# Mutations in a minibinder against a bacterial DUF4440 domain-containing protein

The target was a bacterial DUF4440 domain-containing protein.

Target sequence: MNKTVENQIINAEECLRQAMLASDVTVLNELLAPEILITSHLGELLKKQDDIGAHESGLIKIHELEPSEQHIQIHGEVAIVSVRMKITGSYNGSPANGDFRFTRVWAVSSRGSWHIVAAHIGKIS

Starting binder sequence: NPLSPAERKRRAARRSKRMQKRIAKNAEENGHVDISEEEYEELRRLLAIAYGPWAVPQFLSWLAMLQ

Predicted structure:
């Protein structure tokens, strides 16, 4: 049971990564819960539309999103992921690079698919 | 004739990009971010016009990444 769910989360995390690299707002809309709470590396609270709008408008572009040190904990219909992400990208055309640790909380939606209900971004350096 | 909403957005986007390039270049040369309150407020305004109010929280994140 945990291995099957763990594989679903591994696949969802990869789907999310590819969608971020491509700014695929259709997939991002499916993966992010409407009520998602995103805490930035400065402690700012962001909503779903803040993330979707940044991708859709071209405000942010991600060129490299390299995961490492991924940990997954399954708690029934909730999964907690902690993953290190080395990011190369741009914000409004200027370089925006960093090394971060993301904590994401995945939950099973009312439609039976996994979506992200919370995320916290911590800067490593 | 007044500028269309799309033209206003494009102008704001271009100016915001020039300002950010200058700020980023100066930060690289100085080793720290040095932005006046006037520059900060104007850039916030331009980003909101160009991209919407959601751009402002992400702008603060970008400034911190320049460190």
């Amino acid at each position: 049971m945990n291995k099957t769910v763990e594989n679903q989360i591994i696949n969802a995390e990869e789907c999310l990564r590819q969608a971020m690299l491509a700014s695929d707002v259709t997939v991002l809309n499916e993966l992010l819960a409407p009520e998602i709470l995103i805490t930035s590396h400065l402690g700012e609270l962001l909503k779903k539309q803040d993330d979707i709008g940044a991708h859709e408008s071209g405000l942010i572009k991600i060129h490299e999103l390299e995961p490492s040190e991924q940990h997954i904990q399954i708690h029934g219909e909730v999964a907690i992921v902690s993953v290190r992400m080395k990011i190369t990208g741009s914000y409004n055309g200027s370089p925006a690079n960093g090394d971060f640790r993301f904590t994401r909380v995945w939950a099973v939606s009312s439609r039976g698919s996994w979506h992200i209900v919370a995320a916290h971004i911590g800067k490593i350096s | 004739n007044p500028l269309s909403p799309a033209e206003r957005k494009r102008r704001a986007a271009r100016r915001s990009k020039r300002m950010q390039k200058r700020i980023a270049k100066n930060a690289e040369e100085n080793g720290h971010v040095d932005i006046s309150e006037e520059e900060y407020e104007e850039l916030r305004r331009l980003l909101a016009i160009a991209y919407g109010p959601w751009a402002v929280p992400q702008f603060l994140s970008w400034l911190a990444m320049l460190q």

All structures and outcomes below were computed rather than measured, and are plausible but untested predictions.

## Design 1: K17R, L47H, Q58F

With K17R, L47H and Q58F, the binder was predicted to bind more tightly than the starting design. Gln58 had hydrogen-bonded to the backbone of target Asp50, whereas Phe58 lay against target Leu46, Asp50, Ala54 and Tyr91, a largely nonpolar patch that plausibly suited a ring. His47 formed a hydrogen bond to target Tyr91, which Leu47 had only grazed, and Arg17 kept the contact with target Asn92. The mutations were not tested separately, and all were carried forward in the new parent.

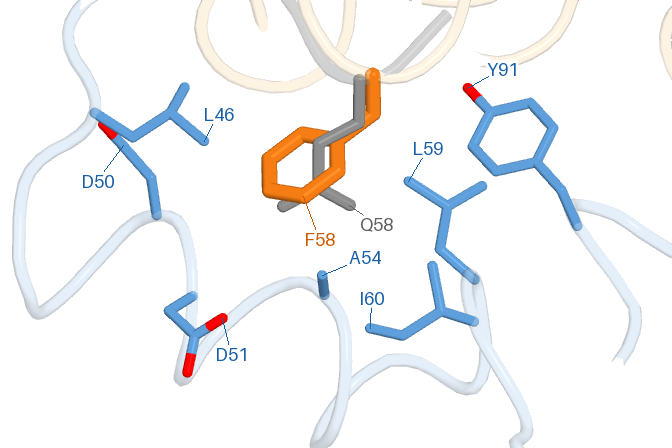
Q58F near target Leu46, Asp50, Ala54 and Tyr91, with the old side chain gray, the new one orange and target residues blue. Throughout, dashed lines are the polar contacts of just the one model drawn; the text counts only contacts that most of the models share.

## Design 2: Y51L, P57K, W62Y

Predicted binding was much weaker with Y51L, P57K and W62Y, so the parent was kept. Leu51 lost contact with target Asn92, and Tyr62 lost the tryptophan's contact with target Ser94 and its hydrogen bond to the backbone of target Pro95. These losses may have outweighed a new salt bridge from Lys57 to target Asp50.

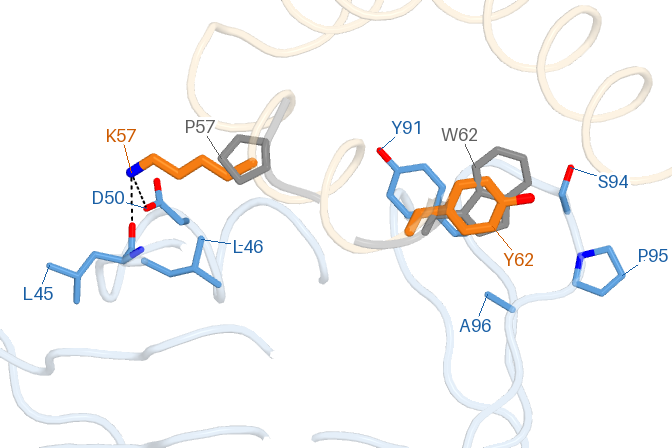
W62Y and P57K with target Leu45, Asp50, Tyr91 and Pro95.

## Design 3: R17Y, W54Y, S61L

R17Y, W54Y and S61L made binding far less likely, by the model, and were discarded. In the parent, Trp54 covered target Asp50, Gly53, Ala54 and Leu59, and Ser61 made a backbone hydrogen bond with target His41. The variant could not be placed reliably, leaving the cause unknown.

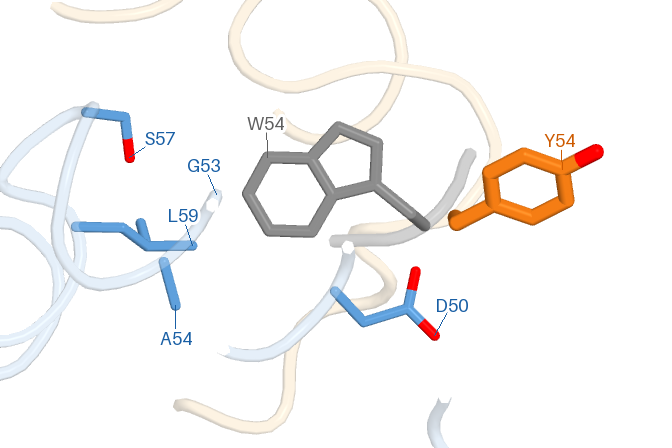
W54Y, overlaid on the parent's pose, beside target Asp50, Ala54 and Leu59.

## Design 4: Q20I, H47F, S61T

The model rated the design carrying Q20I, H47F and S61T much less likely to bind, and the parent stood. No dependable complex emerged, but the nonpolar replacements could not have kept the side-chain hydrogen bonds from Gln20 to target Asn92 and from His47 to target Tyr91.

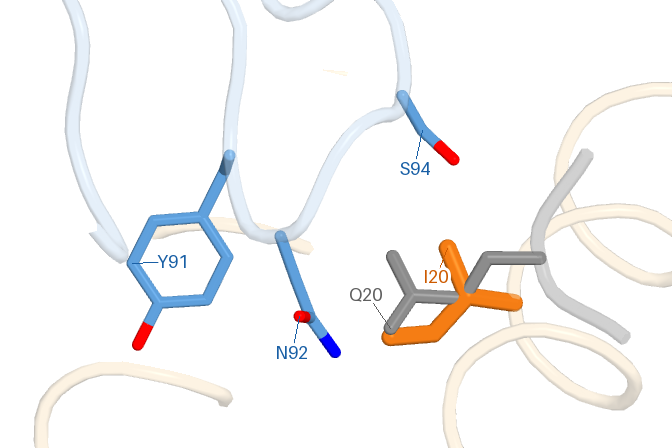
Q20I with target Tyr91, Asn92 and Ser94.

## Design 5: Y51F, W54R, P57I

Y51F, W54R and P57I tightened predicted binding, and this design became the parent. Where Trp54 had rested on the surface, Arg54 formed a salt bridge with target Asp50 and a hydrogen bond to the backbone of target Leu45, suggesting a benefit from complementary charge. Ile57 touched target Glu44 and Leu46, as proline had. Phe51 stayed against target Leu59 and Asn92 without the tyrosine's hydrogen bond, which appeared dispensable in this combination.

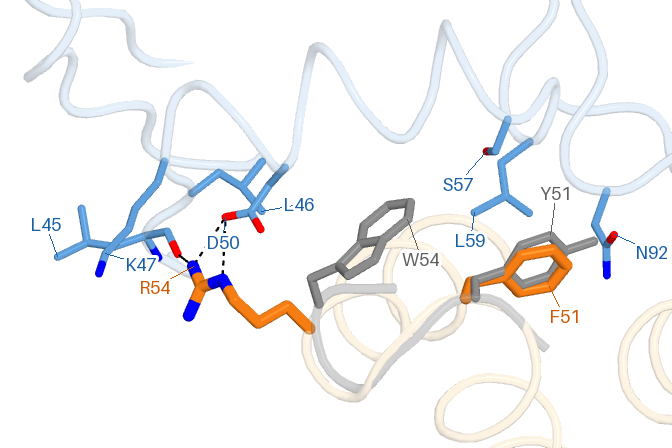
W54R and Y51F with target Leu45, Asp50, Leu59 and Asn92.

## Design 6: K21Q, H47R

After K21Q and H47R, binding was far less likely in the model, and neither was kept. Lys21 had only brushed target Ser94, whereas His47 had hydrogen-bonded to target Tyr91. The longer, charged Arg47 was therefore the likelier cause, although no reliable structure supported this.

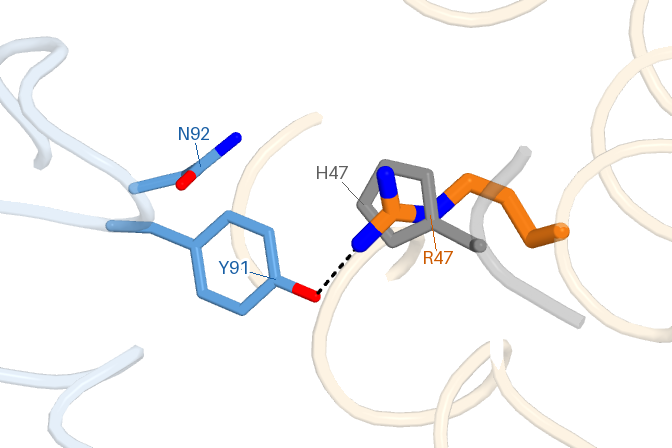
H47R beside target Tyr91 and Asn92.

## Design 7: H47F, F51W, F58I

Combining H47F, F51W and F58I left the binder much less likely to bind, by the model, so the parent remained. The variant's placement was uncertain. Losing the His47 hydrogen bond to target Tyr91, adding bulk near target Leu59 and removing the Phe58 ring could each have contributed.

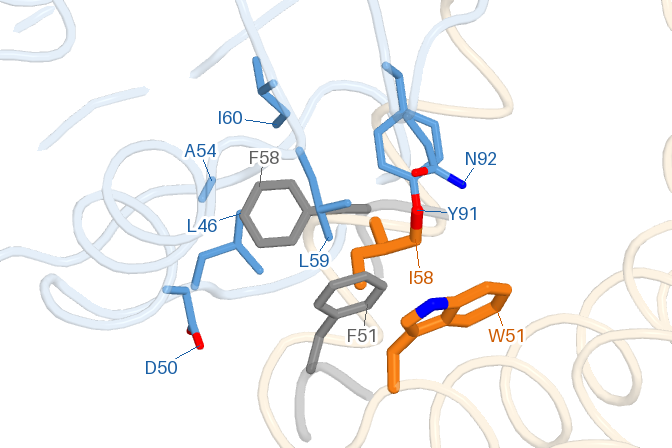
F58I and F51W with target Leu46, Leu59, Tyr91 and Asn92.

## Design 8: R54F, F58T, A64S

The design with R54F, F58T and A64S was predicted to bind far more weakly and was dropped. Phe54 could not form the salt bridge with target Asp50, and the small Thr58 no longer reached target Leu46, Asp50 or Ala54. New hydrogen bonds from Thr58 to target Tyr91 and from Ser64 to target His41 apparently did not compensate.

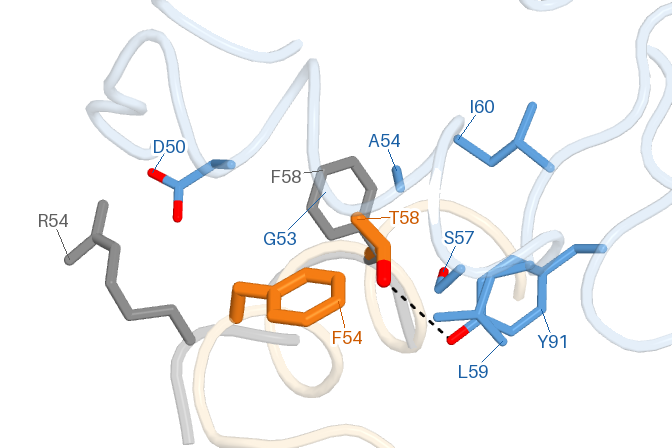
F58T and R54F with target Asp50, Gly53, Ala54 and Tyr91.

## Design 9: R17K, F51M, F58Y

R17K, F51M and F58Y sharply lowered the modelled likelihood of binding and were not retained. No trustworthy pose was obtained. Because the starting design had accommodated Lys17, likelier causes were the loss of the Phe51 ring or the added hydroxyl of Tyr58 in a mostly nonpolar site.

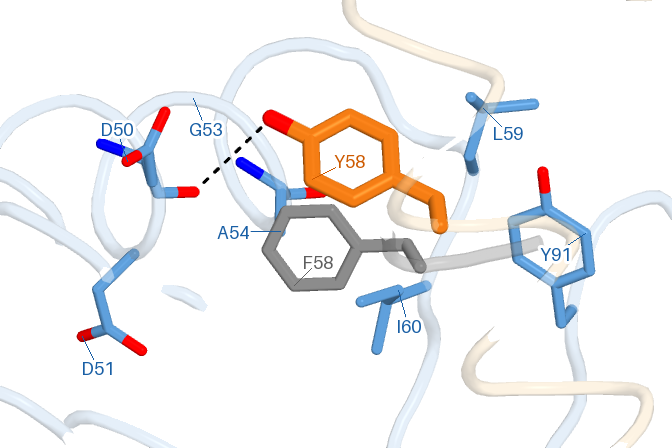
F58Y among target Asp50, Ala54, Ile60 and Tyr91.

## Design 10: Q20V, F58I, W62N

With Q20V, F58I and W62N, the model found binding far less likely, and the parent was unchanged. Gln20, Phe58 and Trp62 had all leaned on target Tyr91. Shrinking them together may have stripped the packing around that ring, but the complex was too uncertain to show this.

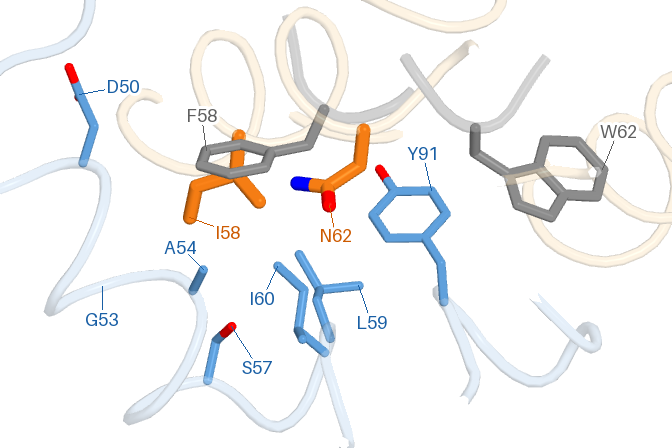
F58I and W62N with target Asp50, Ala54, Ile60 and Tyr91.

## Design 11: K21H, F51Q, A55L

K21H, F51Q and A55L gave much weaker predicted binding and were set aside. Gln51 lost contact with target Asn92, while His21 stayed peripheral. Leu55 reached target Asp50 and Leu59, but Phe58 lost contact with target Leu46, so the extra bulk may have disturbed neighboring packing.

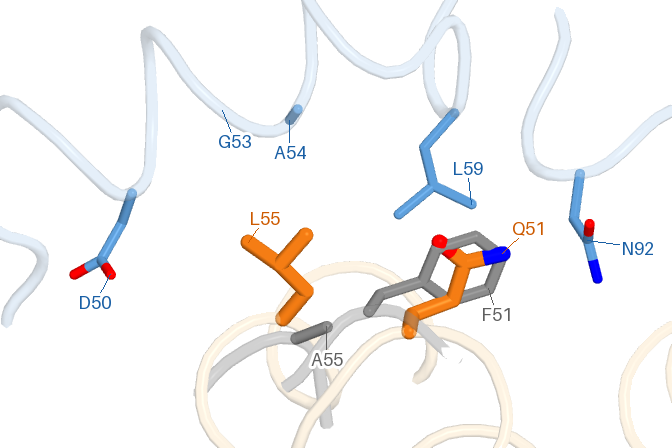
A55L and F51Q with target Asp50, Leu59 and Asn92.

## Design 12: R17E, S61T

The binder bearing R17E and S61T was predicted to bind much more weakly, and the parent was kept. Glu17 still touched target Asn92, and Thr61 rested against target His41 without the backbone hydrogen bond made by Ser61. That loss or the charge reversal may have mattered, but the contacts did not explain so large a drop.

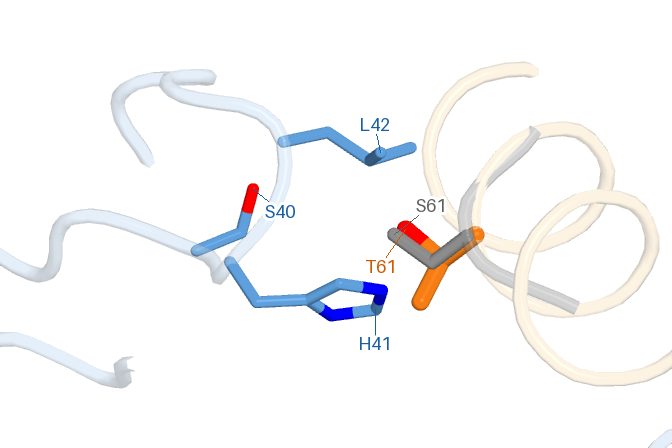
S61T beside target Ser40, His41 and Leu42.

## Design 13: A24M, F59Q

A24M and F59Q weakened predicted binding and were not carried forward. Gln59 preserved the backbone hydrogen bond and packing with target Tyr91, and Met24 reached target Pro95. Nearby contacts were both gained and lost, with Gln20 no longer packing against target Tyr91 nor Phe51 against target Asn92, so no single cause stood out.

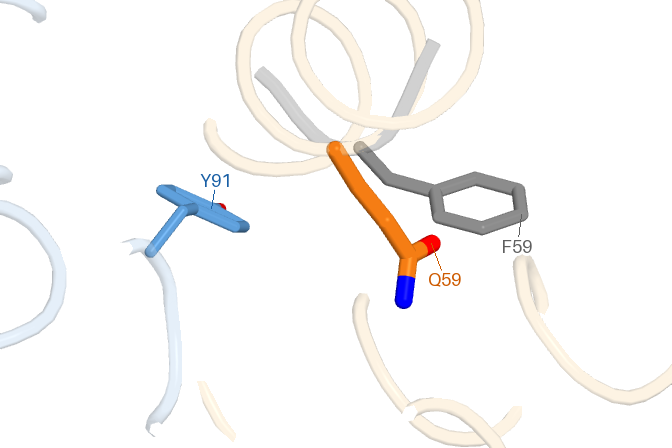
F59Q next to target Tyr91.

## Design 14: S16T, L60R

With S16T and L60R, the design was predicted to bind more tightly and became the parent. Leu60 had made only glancing contact with target Leu42, whereas Arg60 formed a salt bridge with target Glu44. Thr16 kept the serine's hydrogen bond to target Asn92. The new charge pair was the likelier source of the gain, although it was not tested alone.

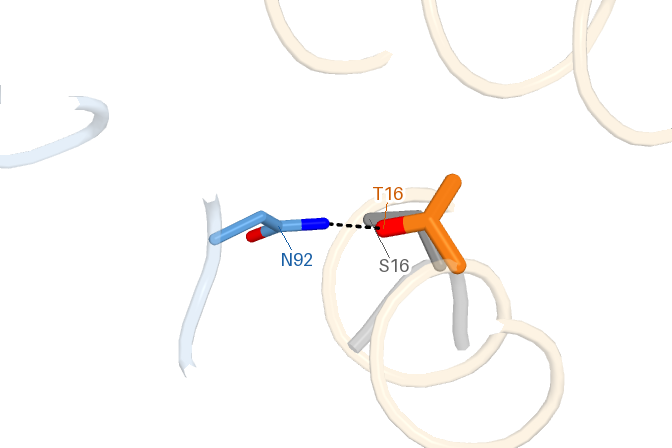
S16T next to target Asn92.

## Design 15: I57V, F59Y, R60P

By the model, I57V, F59Y and R60P made binding much less likely, and the parent stood. No reliable complex was available to inspect. Pro60 could not pair with target Glu44 and, lacking a backbone amide hydrogen, may also have distorted the binder's third helix.

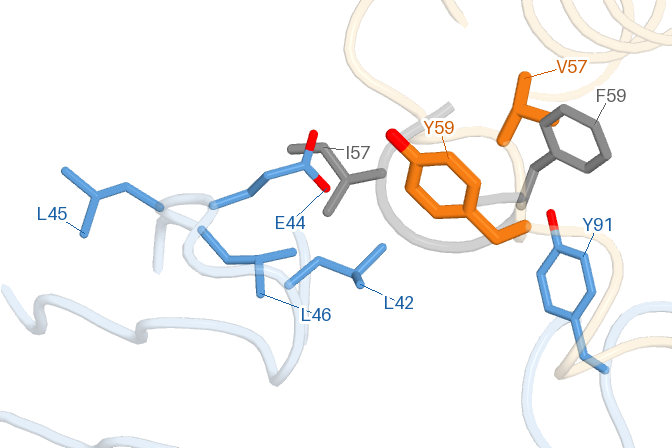
I57V and F59Y, overlaid on the parent's pose, with target Glu44, Leu46 and Tyr91.

## Design 16: Q20K, F58W

Q20K and F58W produced a design far less likely to bind in the model, and both were discarded. In the parent, Gln20 hydrogen-bonded to target Asn92 and the backbone of target Tyr91, and Phe58 now also reached target Ile60. A lysine side chain cannot accept hydrogen bonds, and tryptophan may have been too large, but the uncertain pose left both explanations open.

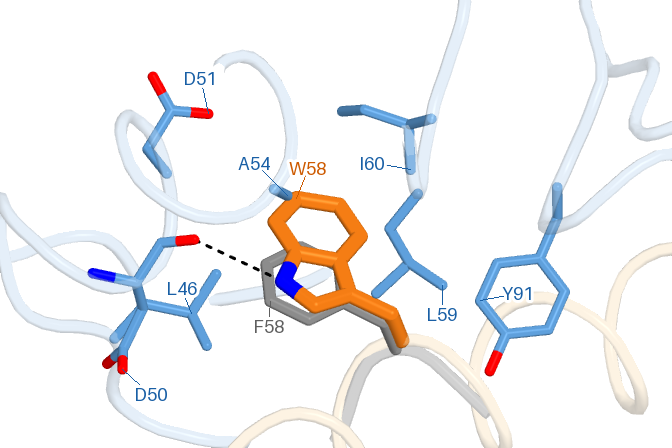
F58W among target Leu46, Asp50, Ala54, Ile60 and Tyr91.

## Design 17: R17A, I57K, F58I

Predicted binding was far weaker after R17A, I57K and F58I, so the parent was retained. Ala17 scarcely reached target Asn92, and Ile58 lost target Leu46 and Asp50. Lys57 hydrogen-bonded to the backbone of target Leu45 while Arg54 lost that bond, suggesting that the two basic side chains competed.

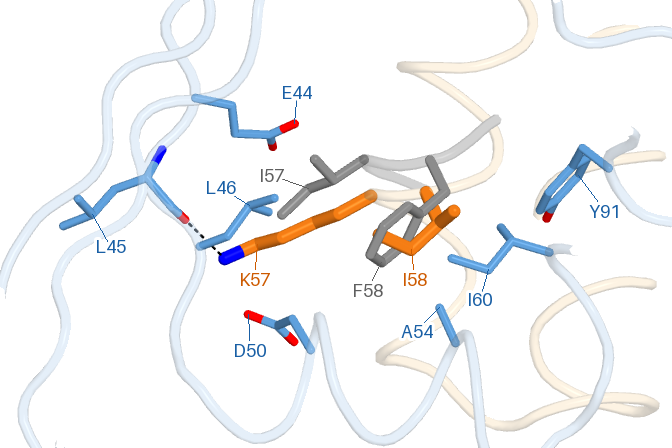
F58I and I57K with target Leu45, Leu46, Asp50 and Tyr91.

## Final design: S16T, K17R, L47H, Y51F, W54R, P57I, Q58F, L60R

Design 14 was the best overall. It was predicted to bind much more tightly than the starting design, with a confidently modelled interface.

Final binder sequence: NPLSPAERKRRAARRTRRMQKRIAKNAEENGHVDISEEEYEELRRLHAIAFGPRAVIFFRSWLAMLQ

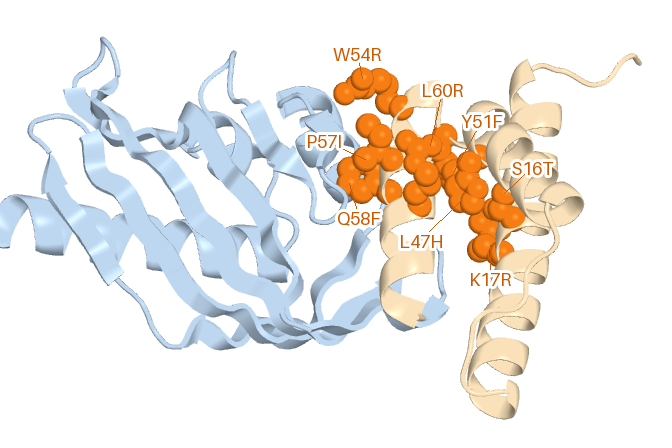
The final complex, with the target pale blue, the binder pale orange and side chains that differ from the start as orange spheres.

The predictions favored a binder that enclosed target Tyr91 and Asn92, using hydrogen-bonding side chains at positions 16, 20 and 47 (Thr or Ser, Gln, His) and aromatic rings at 51, 59 and 62 (Phe or Tyr, Phe, Trp). They also favored Phe58 in the patch between target Leu46, Ala54, Ile60 and Tyr91, with nonpolar Ile57 alongside, and Arg54 and Arg60 opposite target Asp50 and Glu44.

The predictions disfavored designs that replaced Phe58 with Ile, Thr, Tyr or Trp, replaced Gln20, His47, Ser61 or Trp62, or introduced a nonaromatic residue at 51, lysine at 57 or proline at 60. Because every design combined mutations, each of these preferences remained an inference.